# Nanobody substitutions against a YolD-like family protein

The target is a YolD-like family protein from Peribacillus.

Target sequence: MHTAMEFSSTVKFTVWKDGFDWEYTGMIHRLDPITNLIYLELEKEKGHIIKIKFQDIVSVEVNPTEGY

Starting nanobody, numbered sequentially along the chain: QVQLQESGGGLVQAGGSLRLSCAASGRTLGLLAMGWFRQAPGKEREFVAAIMLLGGITKYVDSVKGRFTISRDNSKNTVYLEMNSLKPEDTAVYYCGAGNYGPRYMLNEEKYAYWGQGTQVTVSS

Folding the sequences together gives this model.
Amino acid sequence: MHTAMEFSSTVKFTVWKDGFDWEYTGMIHRLDPITNLIYLELEKEKGHIIKIKFQDIVSVEVNPTEGY
Amino acid sequence: QVQLQESGGGLVQAGGSLRLSCAASGRTLGLLAMGWFRQAPGKEREFVAAIMLLGGITKYVDSVKGRFTISRDNSKNTVYLEMNSLKPEDTAVYYCGAGNYGPRYMLNEEKYAYWGQGTQVTVSS
Repeated sequence: MHTAMEFSSTVKFTVWKDGFDWEYTGMIHRLDPITNLIYLELEKEKGHIIKIKFQDIVSVEVNPTEGY
Repeated sequence: QVQLQESGGGLVQAGGSLRLSCAASGRTLGLLAMGWFRQAPGKEREFVAAIMLLGGITKYVDSVKGRFTISRDNSKNTVYLEMNSLKPEDTAVYYCGAGNYGPRYMLNEEKYAYWGQGTQVTVSS
């Protein structure tokens, strides 16, 4: 799990934030179990890294095929 | 595809202890939760305990709180259920489940996509 999640696959996270479910798609830049954060580089904005709290994750889909 | 392998079930006297193990293998990328459900004869399968593979949040059904402990190996997709102070009403087939849903859905059986074959736990009075 640890190694396979970090670097080789596009993932779509559904994240609970501010009363809504938000979807973020990209590649995992870093998993930080000390701070309970996932750093995700967004597919649509290369170089833009967002922080996702583990506790806010609703679901994950690896290699999503339903984009557009 | 994810394969789940349970072990550790058996026959034990009331008051005794057992430790169940569940190892996940295969395409485990994206697994977020692993947990235990149980089904006694003539009953619906019920939630027992689950753990988040990220962050380690645990949840338990009230009837096992203080007696059962779910834990995981830090570097593996393996979870354990340590069952202490066992009672006859704990008798059931225990199933390991795994899914890609976060803490909101830890109790929700339908959010677990992968299941083991089950291991029998029998507690004699």

All structures and binding effects here are inferred by computation, not measured.

## The CDR1 and CDR2 loops

What happens when the binder's leucine 29 is changed to isoleucine?

Prediction: The mutant is inferior by the score, so the starting design remains the running best. Leu29 rests against target Met5 and Val62, whereas the mutant has no reliable pose. Branching nearer the backbone may suit this spot poorly.

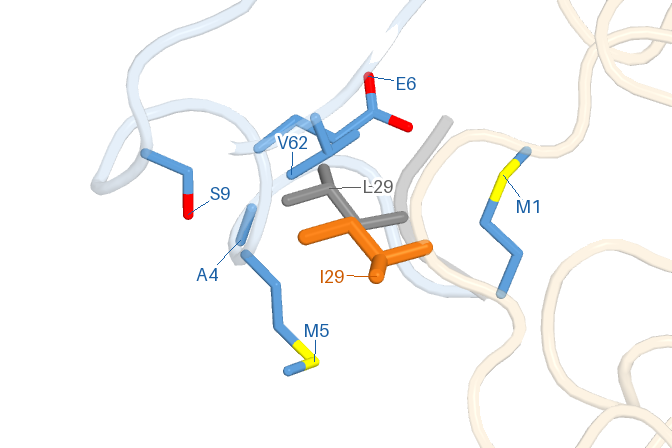
Leucine 29 to isoleucine near target Met5 and Val62, with the old side chain gray, the new one orange and target residues blue. Each close-up shows one of several predicted models, with close polar atoms joined by dashes; some don't hold up in repeat predictions, and the text doesn't count them.

What about glycine 55 to phenylalanine in the binder?

Prediction: This substitution is predicted to strengthen binding and is carried forward. Glycine only grazes target Asn36 and Phe54, while the ring packs against both and reaches Leu31, Pro33 and Ile38, probably covering a largely hydrophobic patch.

The pose also shifts. Binder Met52 and Ile57 now meet target Phe54, and binder Tyr101 meets target Val58. Binder Leu29 leaves target Met5, and binder Arg104 loses target Val58 and its salt bridge to Asp21.

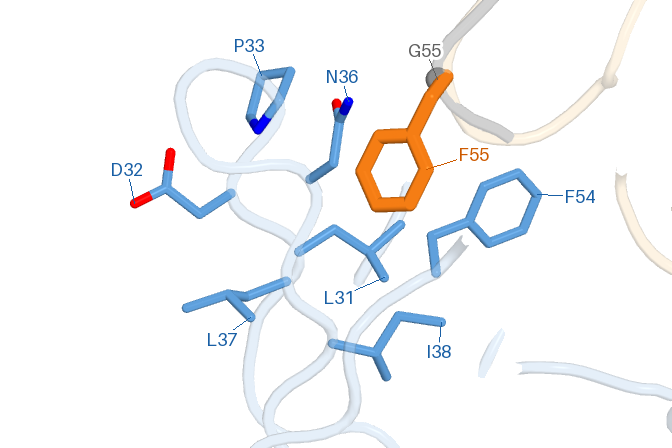
Glycine 55 to phenylalanine near target Leu31, Pro33, Asn36, Ile38 and Phe54, with the old binder laid onto the new pose.

## CDR3 and target Val58

How does the binder fare with tyrosine 105 to phenylalanine and asparagine 108 to aspartate?

Prediction: Superior by the score, this mutant becomes the running best. Either ring at 105 lies against target Val58, and neither residue at 108 touches the target consistently. Dropping a hydroxyl may suit the nonpolar valine, but the unchanged contacts do not reveal which substitution helps.

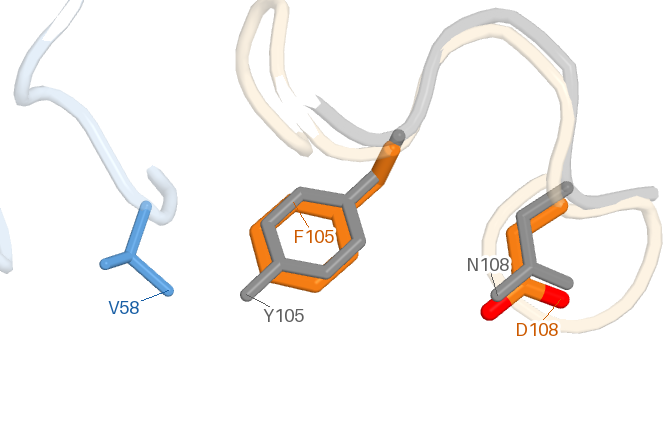
Tyrosine 105 to phenylalanine and asparagine 108 to aspartate, shown with target Val58.

What does the binder's tyrosine 101 to alanine do?

Prediction: It is predicted to weaken binding greatly and is dropped. Tyr101 covers Val58 and Ser59 on a target strand, and with alanine the binder cannot be placed confidently. A methyl group probably offers too little surface to replace the ring.

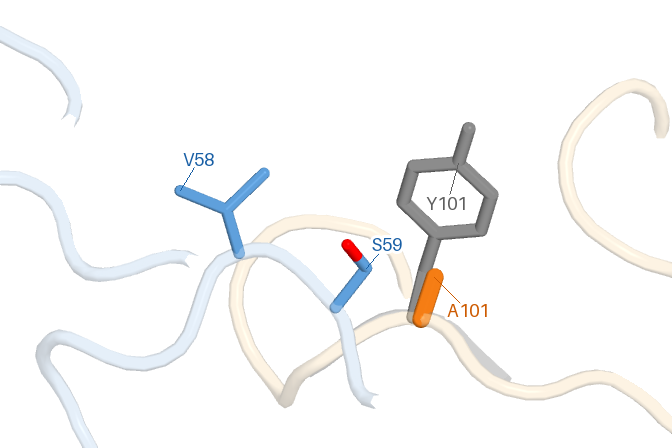
Tyrosine 101 to alanine beside target Val58 and Ser59.

## CDR2 and the surface around target Phe54

What is the effect of phenylalanine 55 to leucine in the binder?

Prediction: The mutant is far inferior by the score, and phenylalanine stays. Leucine retains target Pro33, Asn36 and Phe54 but loses Leu31 and Ile38. Both side chains are hydrophobic, so the ring's reach and flat shape seem to matter.

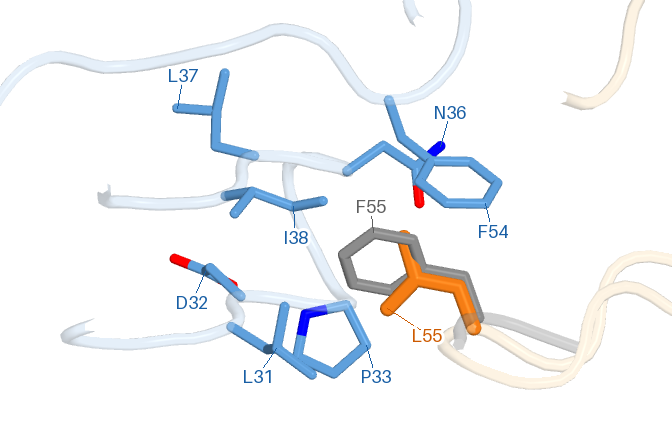
Phenylalanine 55 to leucine among target Leu31, Pro33, Asn36, Ile38 and Phe54.

What if the binder takes phenylalanine 55 to glycine, isoleucine 57 to threonine and proline 103 to alanine?

Prediction: The combination is predicted to impair binding and is not kept. Gly55 merely brushes target Asn36 and Phe54, Thr57 loses isoleucine's contact with Phe54, and Ala103 gives up proline's packing on Phe54 and Gln55, only grazing target Ile57.

In the shifted pose, binder Arg104 regains its salt bridge to target Asp21, but binder Met52 leaves target Phe54, and binder Tyr101 and Phe105 leave target Val58. The lost packing apparently outweighs the salt bridge, though the blame cannot be divided among the substitutions.

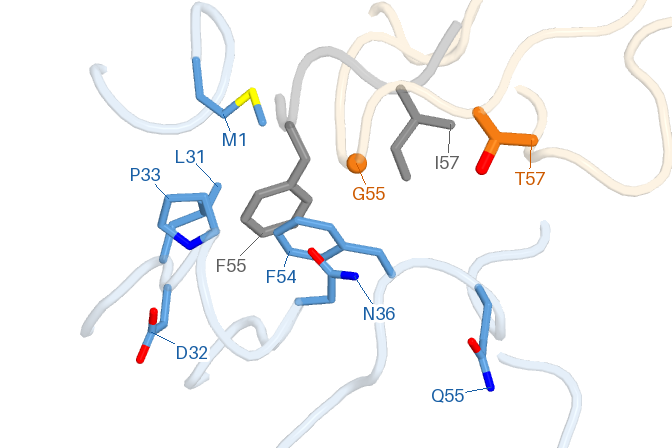
Phenylalanine 55 to glycine and isoleucine 57 to threonine near target Pro33, Asn36 and Phe54.

How do leucine 54 to valine, isoleucine 57 to glutamate and arginine 104 to histidine affect the binder?

Prediction: Together they are predicted to improve binding, giving a new running best. Binder Val54 keeps leucine's contact with target Phe54 and adds Leu31. Glu57 leaves target Phe54 and just skims Gln55. At 104, arginine's packing on target Trp16 gives way to a hydrogen bond from histidine to the Gln55 backbone. Binder Phe55 also gains target Asp32. A closer CDR2 fit or the new bond could explain the gain, but neither is isolated.

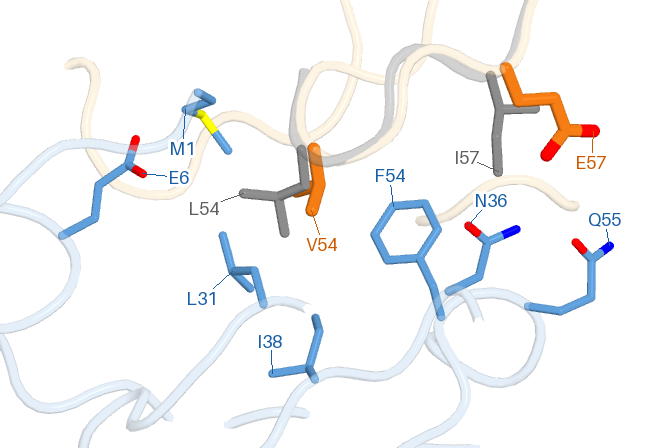
Leucine 54 to valine and isoleucine 57 to glutamate near target Leu31, Phe54 and Gln55.

In this background, what does the binder's phenylalanine 55 to leucine do?

Prediction: It is again predicted to be very harmful, so the running best stands. Leucine keeps target Pro33, Asn36 and Phe54 but loses Leu31, Asp32, Leu37 and Ile38. Binder Val54 also loses target Leu31, suggesting that the ring helps seat its neighbor.

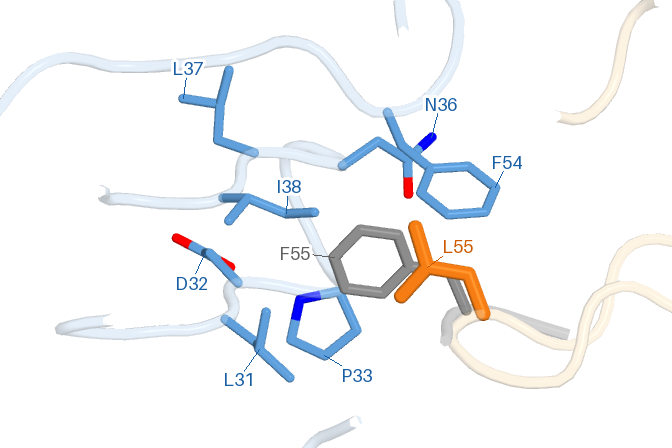
Phenylalanine 55 to leucine beside target Leu31, Asp32, Pro33, Leu37, Ile38 and Phe54.

## CDR3 along the target backbone

What follows from asparagine 100 to tryptophan with tyrosine 101 to leucine in the binder?

Prediction: Modelled binding weakens sharply, and the pair is set aside. Asn100 hydrogen-bonds to the target Val60 backbone through both its main chain and its side chain, while Tyr101 covers target Val58 and Ser59. No dependable pose emerges for the mutant. Tryptophan may crowd the backbone pairing, and leucine may cover the strand less well.

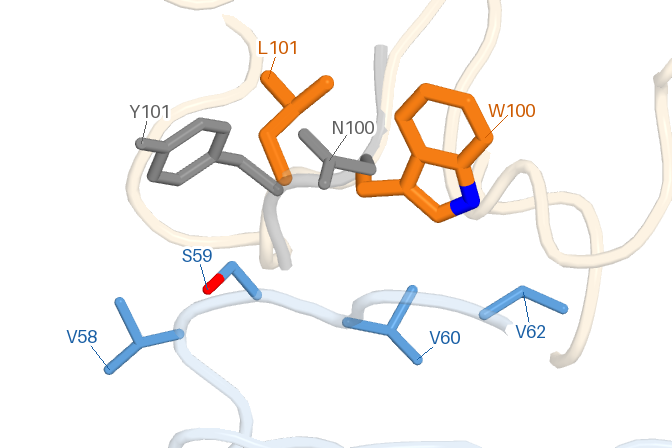
Asparagine 100 to tryptophan and tyrosine 101 to leucine near target Val58, Ser59 and Val60, with the mutant laid onto the earlier pose.

And the binder's glycine 102 to arginine, histidine 104 to glutamine and phenylalanine 105 to tyrosine?

Prediction: This mutant is much inferior by the score and is discarded. In the running best, Gly102 pairs backbone to backbone with target Val58, His104 bonds to target Gln55, and Phe105 touches Val58. The mutant's placement is uncertain. Tyr105 is compatible with earlier poses, so suspicion falls more on the other changes, especially a long arginine where glycine approaches the strand closely.

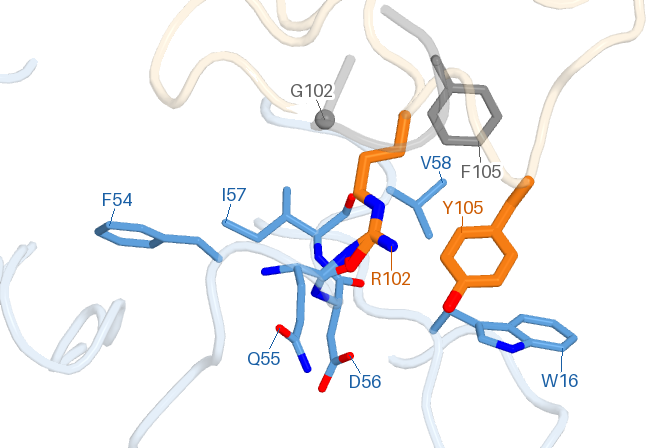
Glycine 102 to arginine and phenylalanine 105 to tyrosine near target Trp16, Gln55 and Val58.

## Side chains in CDR1 and CDR2

What comes of leucine 32 to methionine with phenylalanine 55 to glutamine in the binder?

Prediction: The pair is predicted to impair binding severely and is not adopted. Met32 keeps target Val60 and trades Ser59 for Phe54 and Ile57. Gln55 retains only target Asn36 and Phe54, and binder Val54 loses target Leu31. This resembles the leucine mutants at 55, pointing to the missing ring, although methionine may contribute.

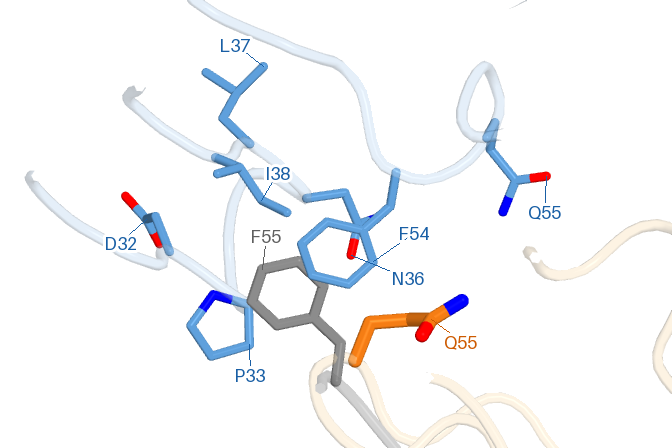
Phenylalanine 55 to glutamine near target Pro33, Asn36, Ile38 and Phe54.

How does the binder's leucine 53 to glutamine compare?

Prediction: It is inferior by the score, and leucine stays. Leu53 hardly reaches target Met1, and glutamine makes similarly faint contact with Thr3. Such marginal contacts do not explain the decline.

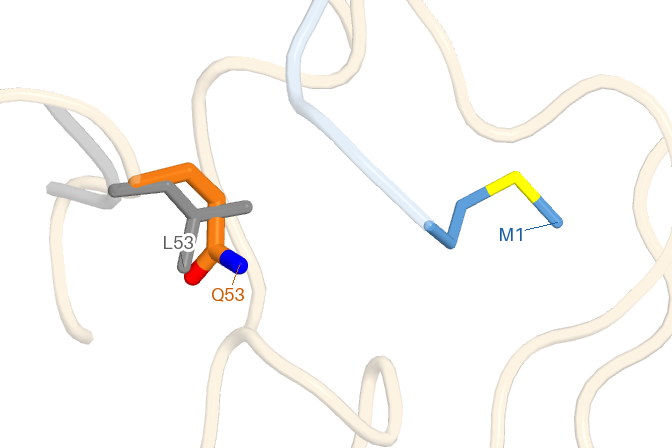
Leucine 53 to glutamine beside target Met1.

What about glycine 30 to isoleucine with leucine 53 to tyrosine in the binder?

Prediction: These substitutions are predicted to be very harmful and are left behind. Gly30 only brushes target Val60 and Val62, whereas isoleucine packs against Glu61 and Val62. Tyr53 loses leucine's faint touch on target Met1 and finds no stable partner. The contacts leave so large a loss unexplained, though the loop may need glycine's flexibility.

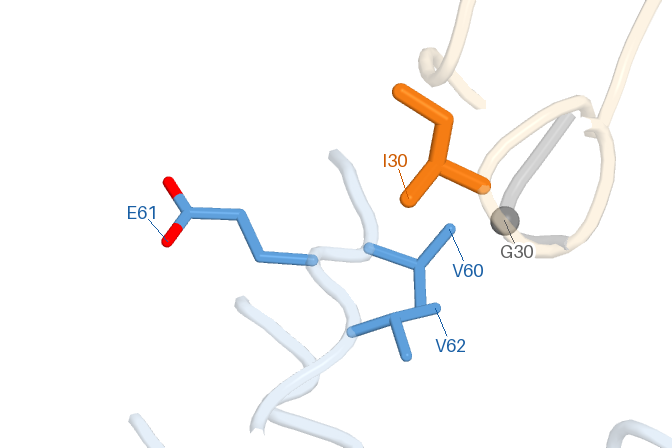
Glycine 30 to isoleucine beside target Val60, Glu61 and Val62.

## CDR1 and CDR3 around target Val60

How does the binder respond to leucine 32 to tyrosine, histidine 104 to tyrosine and phenylalanine 105 to glutamate?

Prediction: Expected binding weakens greatly, leaving the running best unchanged. Leu32 ordinarily rests on target Ser59 and Val60, His104 bonds to target Gln55, and Phe105 meets target Val58. The mutant yields no trustworthy pose. The tyrosines may fit poorly, and glutamate would put a charge against a nonpolar valine.

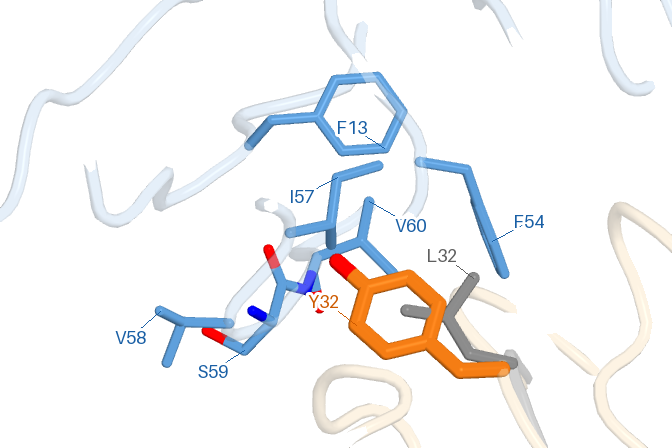
Leucine 32 to tyrosine near target Phe54, Ser59 and Val60, with the mutant laid onto the earlier pose.

What happens with the binder's leucine 32 to methionine, asparagine 100 to leucine and tyrosine 101 to aspartate?

Prediction: The mutant is far inferior by the score and is not retained. The original residues line target Val58, Ser59 and Val60, but their replacements give no convincing pose. Leucine cannot make asparagine's side-chain hydrogen bond, and aspartate lacks tyrosine's broad surface. Either could matter, and methionine's share is unknown.

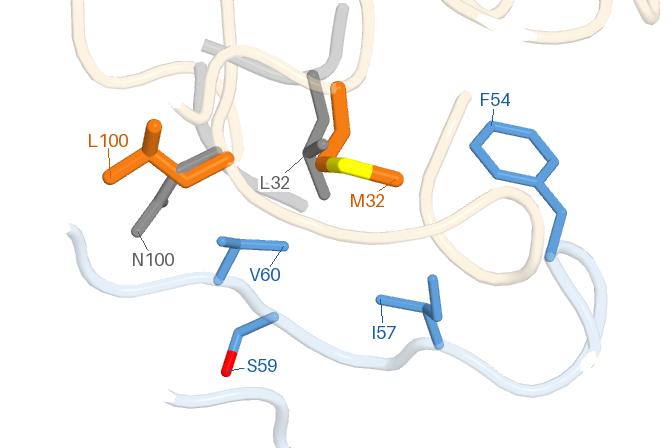
Leucine 32 to methionine and asparagine 100 to leucine near target Ile57, Ser59 and Val60.

What do leucine 29 to phenylalanine, asparagine 100 to aspartate and phenylalanine 105 to arginine do to the binder?

Prediction: They are predicted to impair binding heavily and are not carried forward. In the running best, Leu29 sits against target Met5, Glu6 and Val62, Asn100 bonds to target Val60, and Phe105 covers target Val58. The mutant's pose is unresolved. Possible causes include crowding at 29, loss of the amide hydrogen-bond donor at 100 and a charge beside Val58.

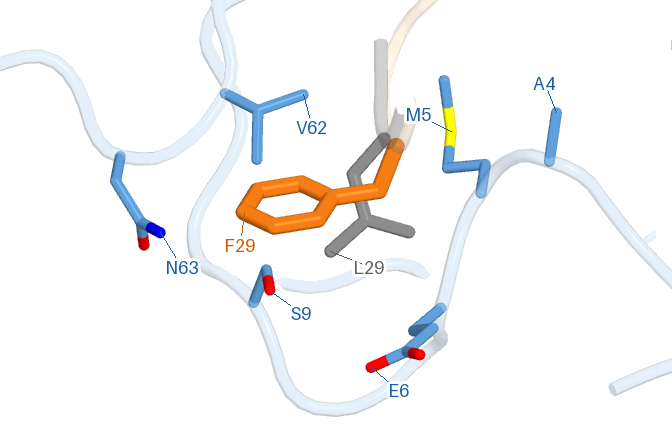
Leucine 29 to phenylalanine near target Met5, Glu6 and Val62.

## The interface as a whole

The best design overall carries leucine 54 to valine, glycine 55 to phenylalanine, isoleucine 57 to glutamate, arginine 104 to histidine, tyrosine 105 to phenylalanine and asparagine 108 to aspartate. It is far superior to the start by the score, and its interface is predicted with confidence.

Final sequence: QVQLQESGGGLVQAGGSLRLSCAASGRTLGLLAMGWFRQAPGKEREFVAAIMLVFGETKYVDSVKGRFTISRDNSKNTVYLEMNSLKPEDTAVYYCGAGNYGPHFMLDEEKYAYWGQGTQVTVSS

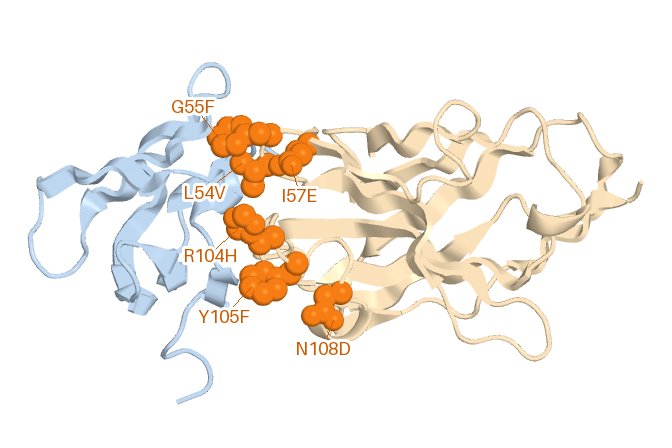
The whole final complex, with the target pale blue, the binder pale orange and side chains that differ from the start as orange spheres.

The predictions most clearly favor phenylalanine at binder position 55, spanning the target patch formed by Leu31, Pro33, Ile38 and Phe54. Binder Met52, Val54 and Pro103 add nonpolar packing around target Phe54.

Along the target strand from Val58 to Val60, they favor backbone pairing through binder Asn100 and Gly102, with aromatic side chains at 101 and 105 and leucine at 32. Binder His104 bonds to the target Gln55 backbone. Apart from Tyr101, the evidence for these choices comes from combined substitutions. The predictions also favor leucine at binder 29 and 53, and binder Arg27 forms an untested salt bridge with target Glu66.

They argue against replacing the rings at binder 55 and 101 with smaller side chains and, less certainly, against bulk at 30, 100 or 102 and charge at 101 or 105.